# Reading a nanobody interface on ribosomal protein uS15

The starting design is a 118-residue nanobody that sits against a largely helical surface of uS15, a small ribosomal subunit protein from Synechococcus elongatus.

Target sequence: MSLTQARKQEIFEAYQIHPTDTGSADVQVAVLSERISRLSQHLQQNKKDFASRTGLLRLIGQRKRLLAYILKQDRDRYKALIERLGIRG

Starting nanobody: QWQLVESGGGLVQAGGSLRLSCTASGFTFSNLAMGWYRQTAGNEREWVAFIASSGITLYADSVKGRFTISRDNAKNTVYLQMNSLKPEDTAVYYCAAGDVDGPGPWHWGQGTPVTVSS

The predicted pose of the binder on its target:
């Protein structure tokens, strides 16, 4: 399985936050975190799958940007979210 | 092919409780991230609750402490327990699911209406 297929940006945009709904960013971070975890696990068993490695780096970057957005809006919410999801940053 | 079917909506007095169910078929259920959204007439859909395939839960601030999302993988079902209901909770409630490993958009159910009378 590979995440180098056509971008799935449309999935996130269909369920993305409206400007007044910050909870959707939390959901997007949670979904990205699951994808990152599963893809990292895949790469431990398939170290030469460079396409999936590129996909993993892209997902990590997307999550980082969403986390930065959440932190800018509400530091306490950011802290609660990363603790809940097991993200170290 | 996949389907999401919601049930459990209805009319309830303020302060009352309802339990919504959403049964998924045509998916590998253990791979689904699932959520509940709601929509009132003339407004955009609002996120309510989320449950990861791992079981981690998230809630909108407006429902924290009152609503509980859970899943039963043996029954391919996600639940939303809604307690201490307010008239502001009146909406059509939609179940949504996304396969964490698969391509494509999140899939939506048809919705179940909930009316909370004062």
């Amino acid at each position: 399985m590979s995440l180098t297929q056509a971008r799935k940006q449309e999935i996130f945009e269909a369920y993305q936050i409206h400007p007044t709904d910050t909870g959707s960013a939390d959901v997007q971070v949670a979904v990205l975190s699951e994808r990152i975890s599963r893809l990292s696990q895949h790469l431990q068993q398939n170290k030469k799958d460079f396409a999936s490695r590129t996909g993993l780096l892209r997902l990590i970057g997307q999550r980082k940007r969403l986390l930065a957005y959440i932190l800018k809006q509400d530091r306490d919410r950011y802290k609660a979210l990363i603790e809940r999801l097991g993200i170290r940053g | 092919q996949w389907q999401l079917v919601e049930s459990g909506g209805g009319l309830v007095q303020a302060g009352g409780s309802l339990r919504l169910s959403c049964t998924a078929s045509g998916f590998t259920f253990s791979n689904l991230a699932m959520g509940w959204y709601r929509q009132t007439a003339g407004n955009e859909r609002e996120w309510v609750a989320f449950i990861a395939s791992s079981g981690i839960t998230l809630y909108a601030d407006s429902v924290k402490g009152r609503f509980t999302i859970s899943r039963d993988n043996a029954k391919n079902t996600v639940y939303l327990q809604m307690n201490s209901l307010k008239p502001e909770d009146t909406a059509v409630y939609y179940c949504a699911a996304g396969d964490v490993d698969g391509p494509g958009p999140w899939h939506w159910g048809q919705g179940t209406p909930v009316t909370v009378s004062s």

Residues are numbered sequentially along each chain, without an antibody scheme. The nanobody's Trp47, in the framework, and Phe50, in CDR2, cover a nonpolar patch formed by target Gly23, Val27, Ala30 and Val31. Further along CDR2, Ser53 and Ser54 hydrogen-bond to target Glu34, while residues 56 to 58 lie around target Arg84. CDR1 and CDR3 converge on target Arg38.

Computation supplies every structure here, along with every verdict on whether binding strengthens, weakens or holds steady; nothing is measured. Each mutant is built from and compared with the reference, the best design up to that point.

## CDR3 and the target helix

The replacement Pro105→Gly, in CDR3, is predicted to be beneficial. The proline only grazes target Ile11, and the glycine is just as lightly in touch with target Tyr15, so contacts do little to explain the gain. Removing the rigid ring may let the loop settle more comfortably. This mutant becomes the reference.

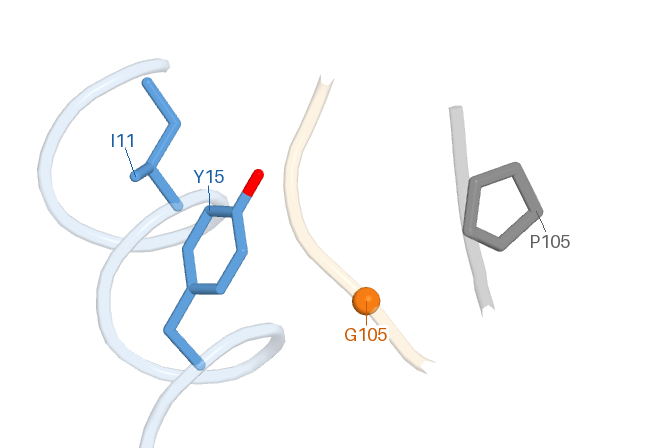
Pro105→Gly, with the old side chain in gray, the new residue in orange, and target Ile11 and Tyr15 in blue. Each close-up shows one of several predicted models, with close polar atoms joined by dashes; some don't hold up in repeat predictions, and the text doesn't count them.

Val100→Ala, in the same loop, is predicted to be strongly deleterious. Valine rests against target Glu34, Arg35 and Arg38, charged residues whose carbon stems offer a nonpolar surface. With alanine, the nanobody has no reliable placement on the target, perhaps because a lone methyl group cannot fill that space.

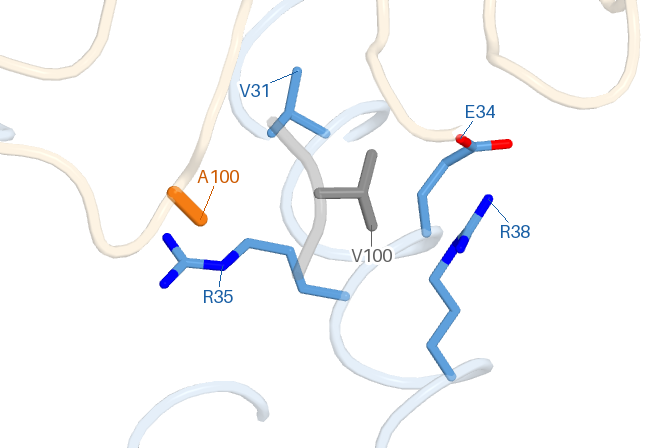
Val100→Ala laid onto the reference pose, beside target Val31, Glu34, Arg35 and Arg38.

## Around target Glu34 and Arg38

Pairing Ser53→Lys in CDR2 with Gly102→Glu in CDR3 gives a strongly deleterious prediction. In the reference, Ser53 hydrogen-bonds to target Glu34 and Arg38, and the Gly102 backbone to target Arg35. The mutant cannot be positioned with confidence. Lysine might be repelled by Arg38, or glutamate might distort CDR3, but the pair does not separate these possibilities.

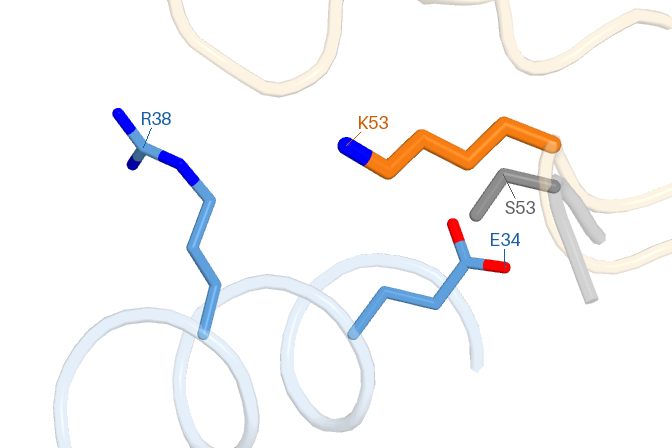
Ser53→Lys with target Glu34 and Arg38.

Asn31→Glu in CDR1 and Asp101→Arg in CDR3 are together predicted to be severely deleterious. Both original residues engage target Arg38, the asparagine through a hydrogen bond and the aspartate through a salt bridge. No dependable complex emerges for the mutant. Setting one arginine opposite another is a plausible problem, although either replacement could contribute.

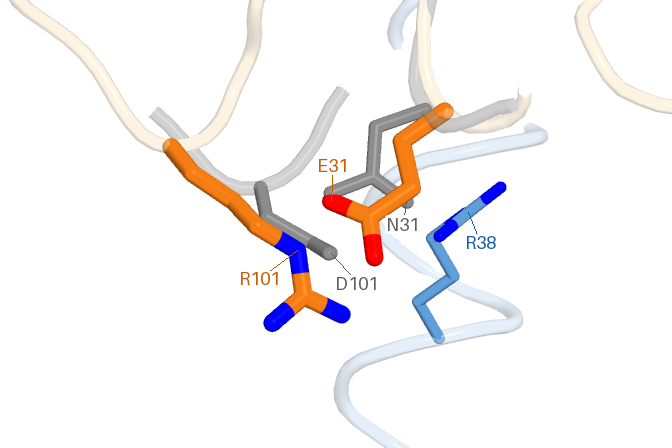
Asn31→Glu and Asp101→Arg overlaid on the reference pose around target Arg38.

For Ala52→Leu in CDR2 with Trp106→Phe in CDR3, the predicted effect is strongly deleterious. Ala52 only brushes target Glu34, as Trp106 does target Val27, yet changing both leaves the binding mode uncertain. Such light contacts do not account for so large a loss, and the reference stays as it is.

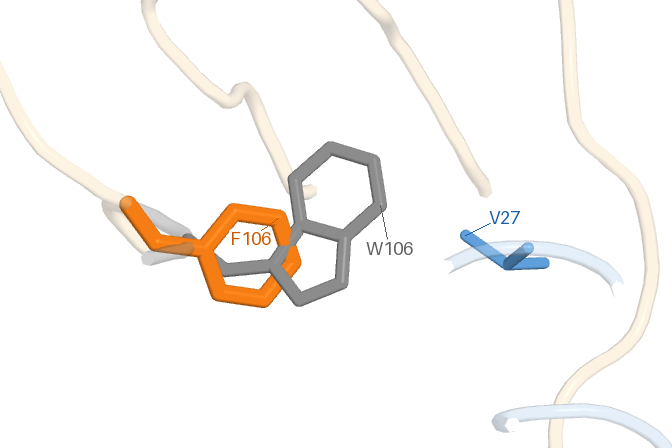
Trp106→Phe placed on the reference pose near target Val27.

Ser53→Thr is predicted to be beneficial. Threonine preserves the backbone and side-chain hydrogen bonds from CDR2 to target Glu34 and also packs against that residue. The hydrogen bond from this position to target Arg38 drops out, as does the packing of nanobody Val100 against target Arg35. Keeping the hydroxyl while adding a methyl group seems to give a closer fit, and Thr53 is carried forward.

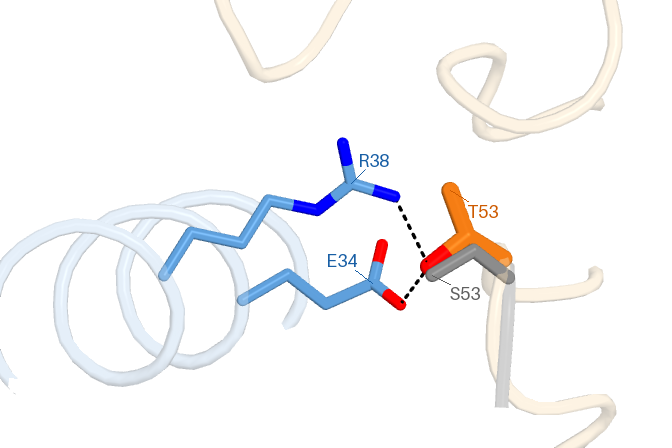
Ser53→Thr beside target Glu34 and Arg38.

Val100→Lys comes out as strongly deleterious in the prediction. Valine still lies against target Glu34 and Arg38 in this reference, whereas the lysine mutant has no convincing bound arrangement. Lysine is long and brings positive charge close to the target's arginines. Taken with the alanine result, this suggests that the site suits a compact hydrophobic side chain with some bulk.

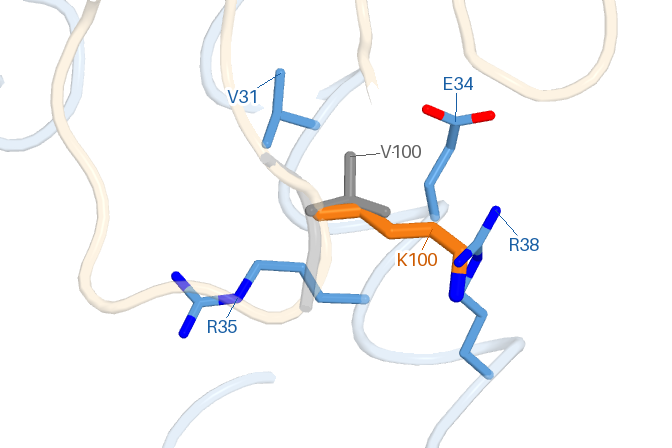
Val100→Lys laid onto the reference pose among target Val31, Glu34, Arg35 and Arg38.

## The loops facing the target's arginines

The combination of Thr57→Trp in CDR2 and Gly104→Glu in CDR3 is predicted to be beneficial. Tryptophan retains the backbone hydrogen bond to target Arg84 and exchanges threonine's side-chain hydrogen bond for packing against that arginine. Where Gly104 merely skims target Ala14 and Arg35, glutamate lies against target Tyr15 and forms a salt bridge with target Arg58. The backbone of nanobody Asp99 also gains a hydrogen bond to Arg35. This mutant alone cannot apportion the gain, and both replacements enter the reference.

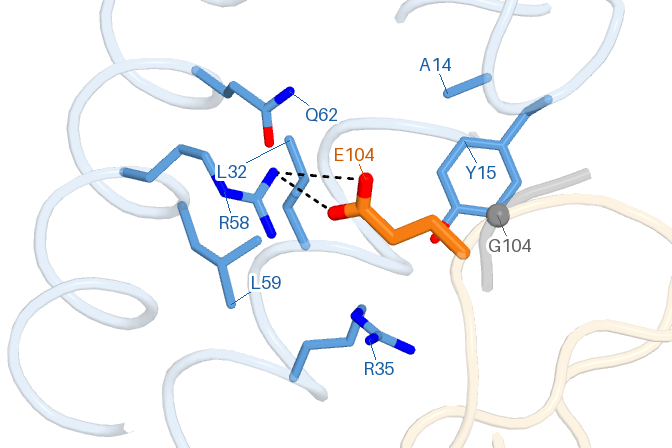
Gly104→Glu with nearby target residues, including Ala14, Tyr15, Arg35 and Arg58.

Asp101→Ser is predicted to be neutral. The salt bridge to target Arg38 becomes a hydrogen bond, while nanobody Glu104 gains packing against target Arg35 and nanobody Val100 loses its backbone bond to it. A small polar partner for Arg38 appears sufficient here, even without a charge. The reference keeps aspartate.

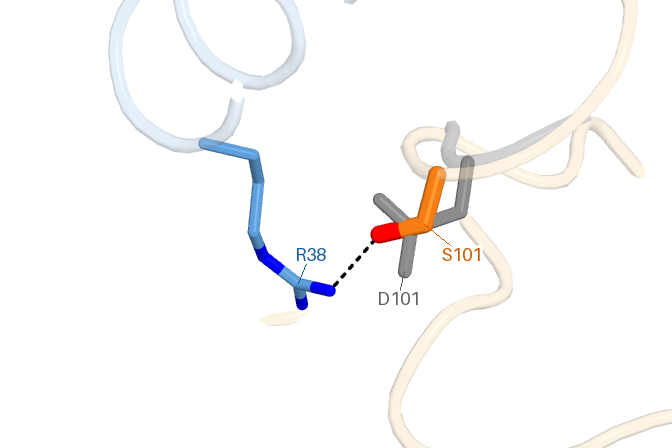
Asp101→Ser facing target Arg38.

Reverting with Glu104→Gly has a deleterious predicted effect. The salt bridge to target Arg58 and the packing against target Tyr15 disappear, leaving only a glancing contact with target Arg35. Nanobody Asp99 and Val100 lose backbone bonds to Arg35, and framework Glu44 loses a hydrogen bond to target His18. Because Trp57 is still present, this comparison shows that Glu104 makes a contribution of its own.

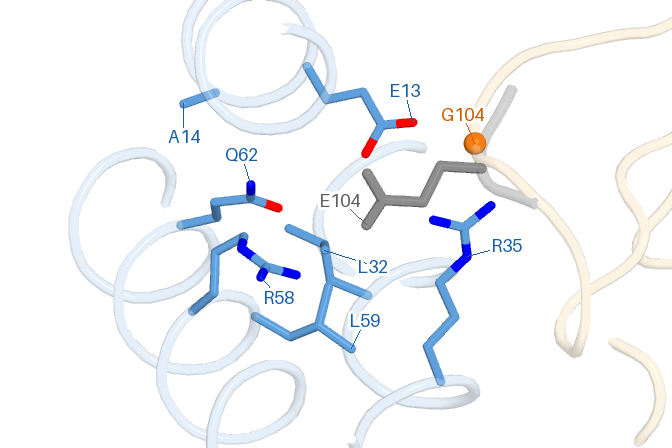
Glu104→Gly amid target residues including Ala14, Arg35 and Arg58.

Gly102→Ser is predicted to be deleterious. Glycine's backbone hydrogen-bonds to target Arg35, but serine makes only faint contact with target Tyr15. The effect spreads along CDR3: Asp99 loses its backbone bond to Arg35, and Glu104 no longer rests against Tyr15. Glycine can adopt backbone angles that other residues find costly, and this loop may depend on them.

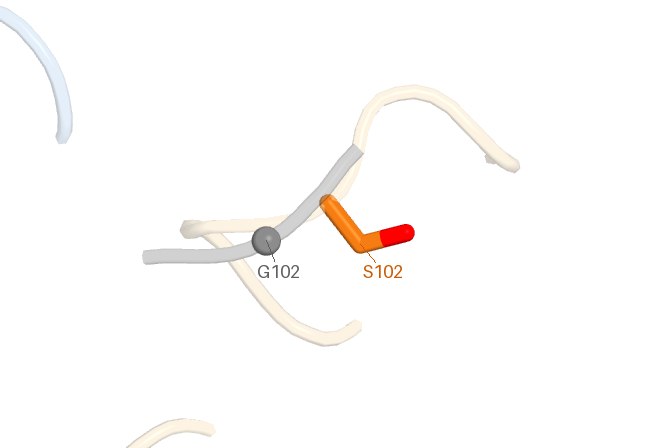
Gly102→Ser, with no target residue close enough to be drawn.

With Gly105→Phe, the prediction is also deleterious. Glycine lightly touches target Ala14 and Tyr15, while the much larger phenylalanine finds no lasting partner. Nanobody Glu104 and Trp106 gain packing against target Arg35 and Val31, respectively, but framework Glu44 loses its hold on target His18. Since glycine outperforms both proline and phenylalanine, flexibility or small size may be what matters at this position.

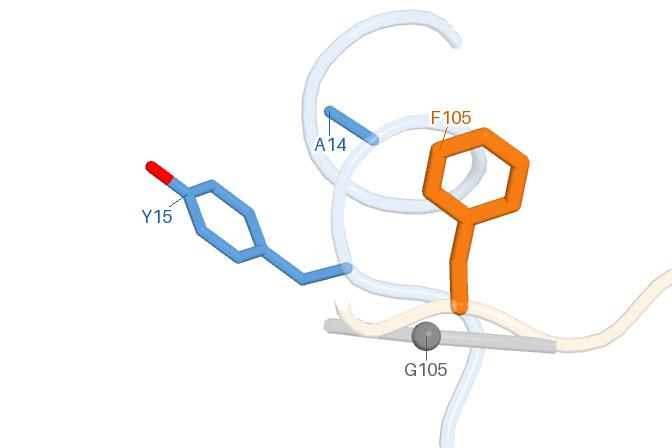
Gly105→Phe near target Ala14 and Tyr15.

A mutant combining Ala52→Ser, Asp99→Met and Gly102→Arg is predicted to be strongly deleterious. In the reference, CDR2's Ala52 packs against target Glu34, and both CDR3 residues make backbone hydrogen bonds to target Arg35. The mutant's position is too uncertain to assign new contacts. Losing Gly102 is a reasonable suspect, given the result with serine there, but the other replacements may share the blame.

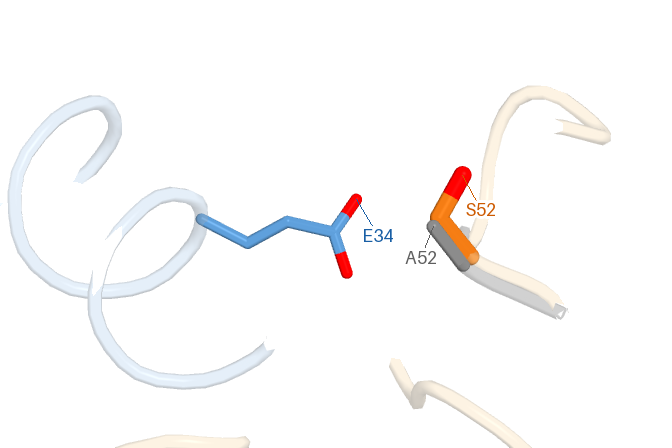
Ala52→Ser superimposed on the reference pose beside target Glu34.

Glu104→Thr is expected to be deleterious. Like glycine, threonine just grazes target Arg35, supplying neither the salt bridge to target Arg58 nor the packing against target Tyr15. Nanobody Ser30 also loses a backbone hydrogen bond to target Arg38. Simply having a polar side chain is apparently not enough, which points to glutamate's reach and negative charge. Glu104 stays.

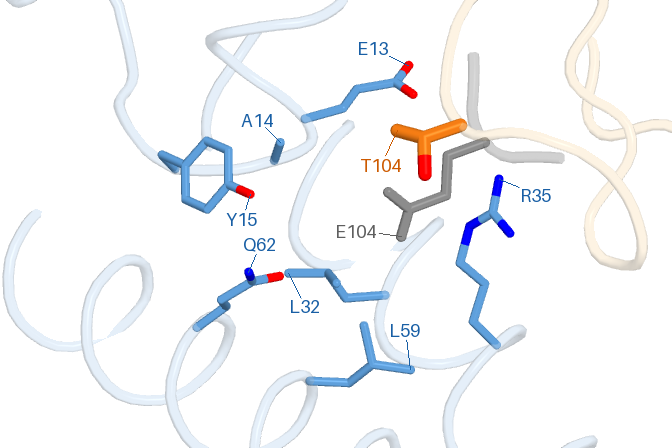
Glu104→Thr with surrounding target residues, including Ala14, Tyr15 and Arg35.

## The patch around target Val27 and Val31

Phe50→Leu, in CDR2, is predicted to be strongly deleterious. The phenyl ring spans target Val27, Ala30 and Val31, and with leucine in its place no trustworthy complex is obtained. Both side chains are hydrophobic, so the difference probably lies in the broad, flat surface that the ring presents to the helix.

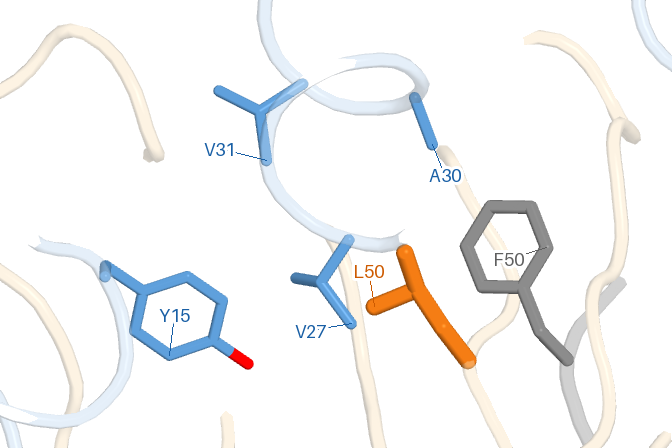
Phe50→Leu with target Tyr15, Val27, Ala30 and Val31.

Together, Ala52→Leu, Gly98→Val and Asp101→Ser are predicted to be beneficial. Leu52 keeps alanine's contact with target Glu34 and extends to target Ala30. In CDR3, Val98 meets target Val31 where glycine has no stable contact, and Ser101 trades the salt bridge with target Arg38 for a hydrogen bond. CDR2 adjusts as well: Ser54 adds a hydrogen bond to Glu34, Phe50 gives up Ala30, and Leu58 shifts from target Asp26 and Leu81 to target Val27.

All three replacements join the reference. Ser101 is neutral alone, so fuller coverage of the nonpolar patch is a plausible explanation, though no single replacement can be credited. Leu52 also appears in the strongly deleterious pair with Phe106, suggesting that the surrounding sequence matters.

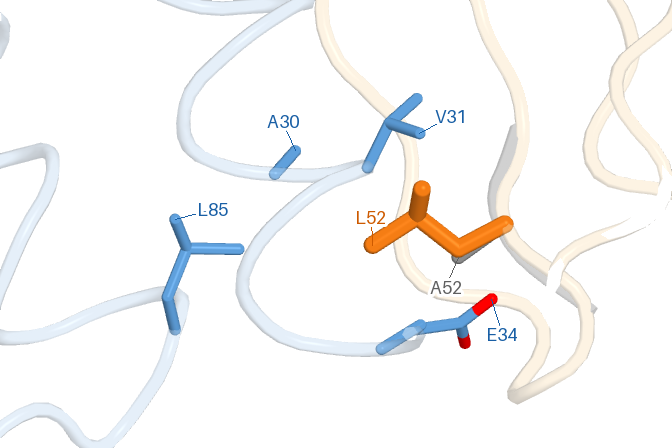
Ala52→Leu beside target Ala30, Val31, Glu34 and Leu85.

## Contacts with target Arg84, Val27 and Arg38

For Trp57→Ser, the predicted effect is neutral. Serine loses the ring's packing against target Arg84 but keeps the backbone hydrogen bond, and neighbouring nanobody Leu58 loses contact with target Val27. Threonine, tryptophan and serine all make that backbone bond, so the side chain may matter little. The reference retains Trp57.

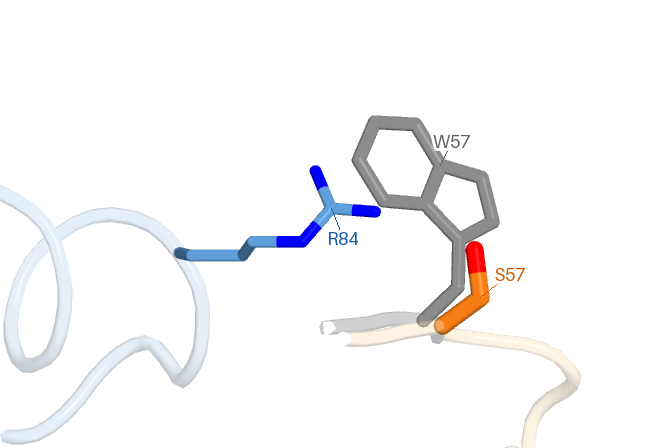
Trp57→Ser next to target Arg84.

On its own, Trp106→Phe is predicted to be neutral. Either aromatic ring rests against target Val27, although nanobody Leu58 loses its contact with that valine in the mutant. Leu52 and Phe106 coexist here without penalty, so their earlier poor showing seems to depend on the rest of that design. Trp106 remains in place.

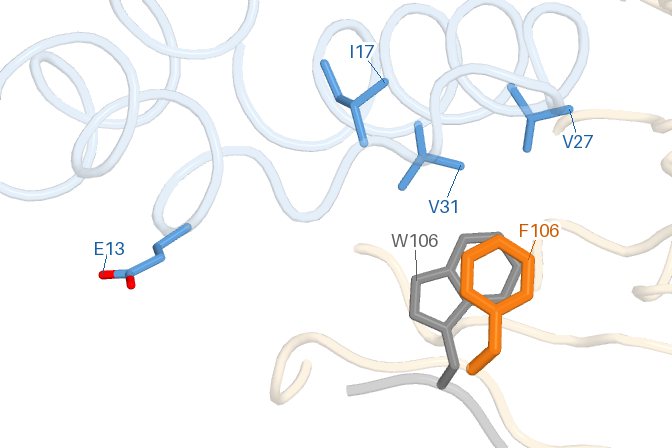
Trp106→Phe with target Glu13, Ile17, Val27 and Val31.

Ser30→Met, in CDR1, is computed to be neutral. Both residues hydrogen-bond to target Arg38 through the backbone, which may explain why such different side chains serve equally well. The reference is unchanged.

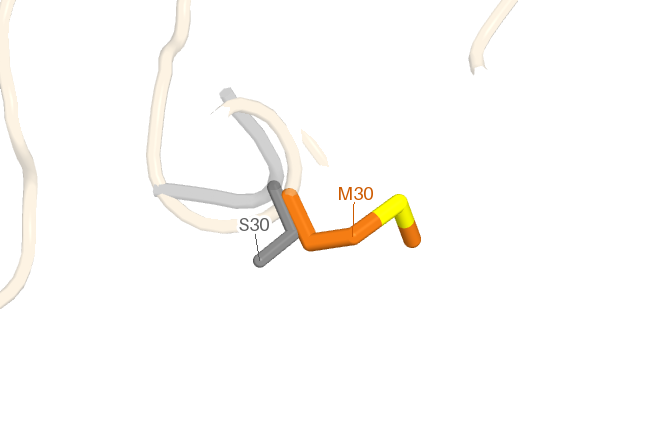
Ser30→Met, with no target residue near enough to appear.

## The interface as a whole

The best design overall carries Ala52→Leu, Ser53→Thr, Thr57→Trp, Gly98→Val, Asp101→Ser, Gly104→Glu and Pro105→Gly. Its predicted binding is far better than that of the starting nanobody, and its interface is modelled with confidence.

Final nanobody: QWQLVESGGGLVQAGGSLRLSCTASGFTFSNLAMGWYRQTAGNEREWVAFILTSGIWLYADSVKGRFTISRDNAKNTVYLQMNSLKPEDTAVYYCAAVDVSGPEGWHWGQGTPVTVSS

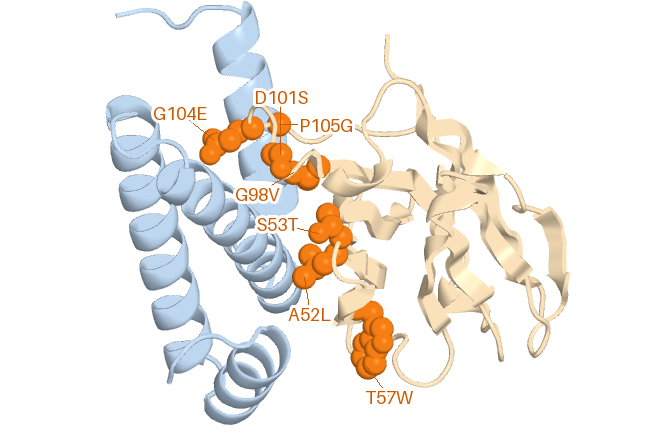
The final complex, with the target in pale blue, the nanobody in pale orange, and side chains that differ from the start as orange spheres.

Against uS15, the predictions favor a binder that covers target Val27, Ala30 and Val31 with hydrophobic side chains. Phe50 is especially sensitive, and it is joined by Trp47, an aromatic residue at 106, and Leu52 and Val98, whose benefit is seen only in combination. Near target Glu34 and Arg38, the preferred binder residues are threonine at 53, valine at 100, and a small hydrogen-bonding residue, aspartate or serine, at 101.

CDR3 does best with Glu104 reaching target Arg58 and with glycines at 102 and 105, the former bonding to target Arg35 through its backbone. Binder positions 30 and 57, which keep their backbone bonds through the replacements tried, allow more freedom. The predictions argue against swapping the Phe50 ring for leucine, shrinking or charging Val100, replacing Glu104 with a short neutral residue, or adding side chains to those two glycines. Positive charge near target Arg35 and Arg38 also looks unwise: every mutant that adds lysine or arginine there fares far worse, though only Val100→Lys tests such a change alone.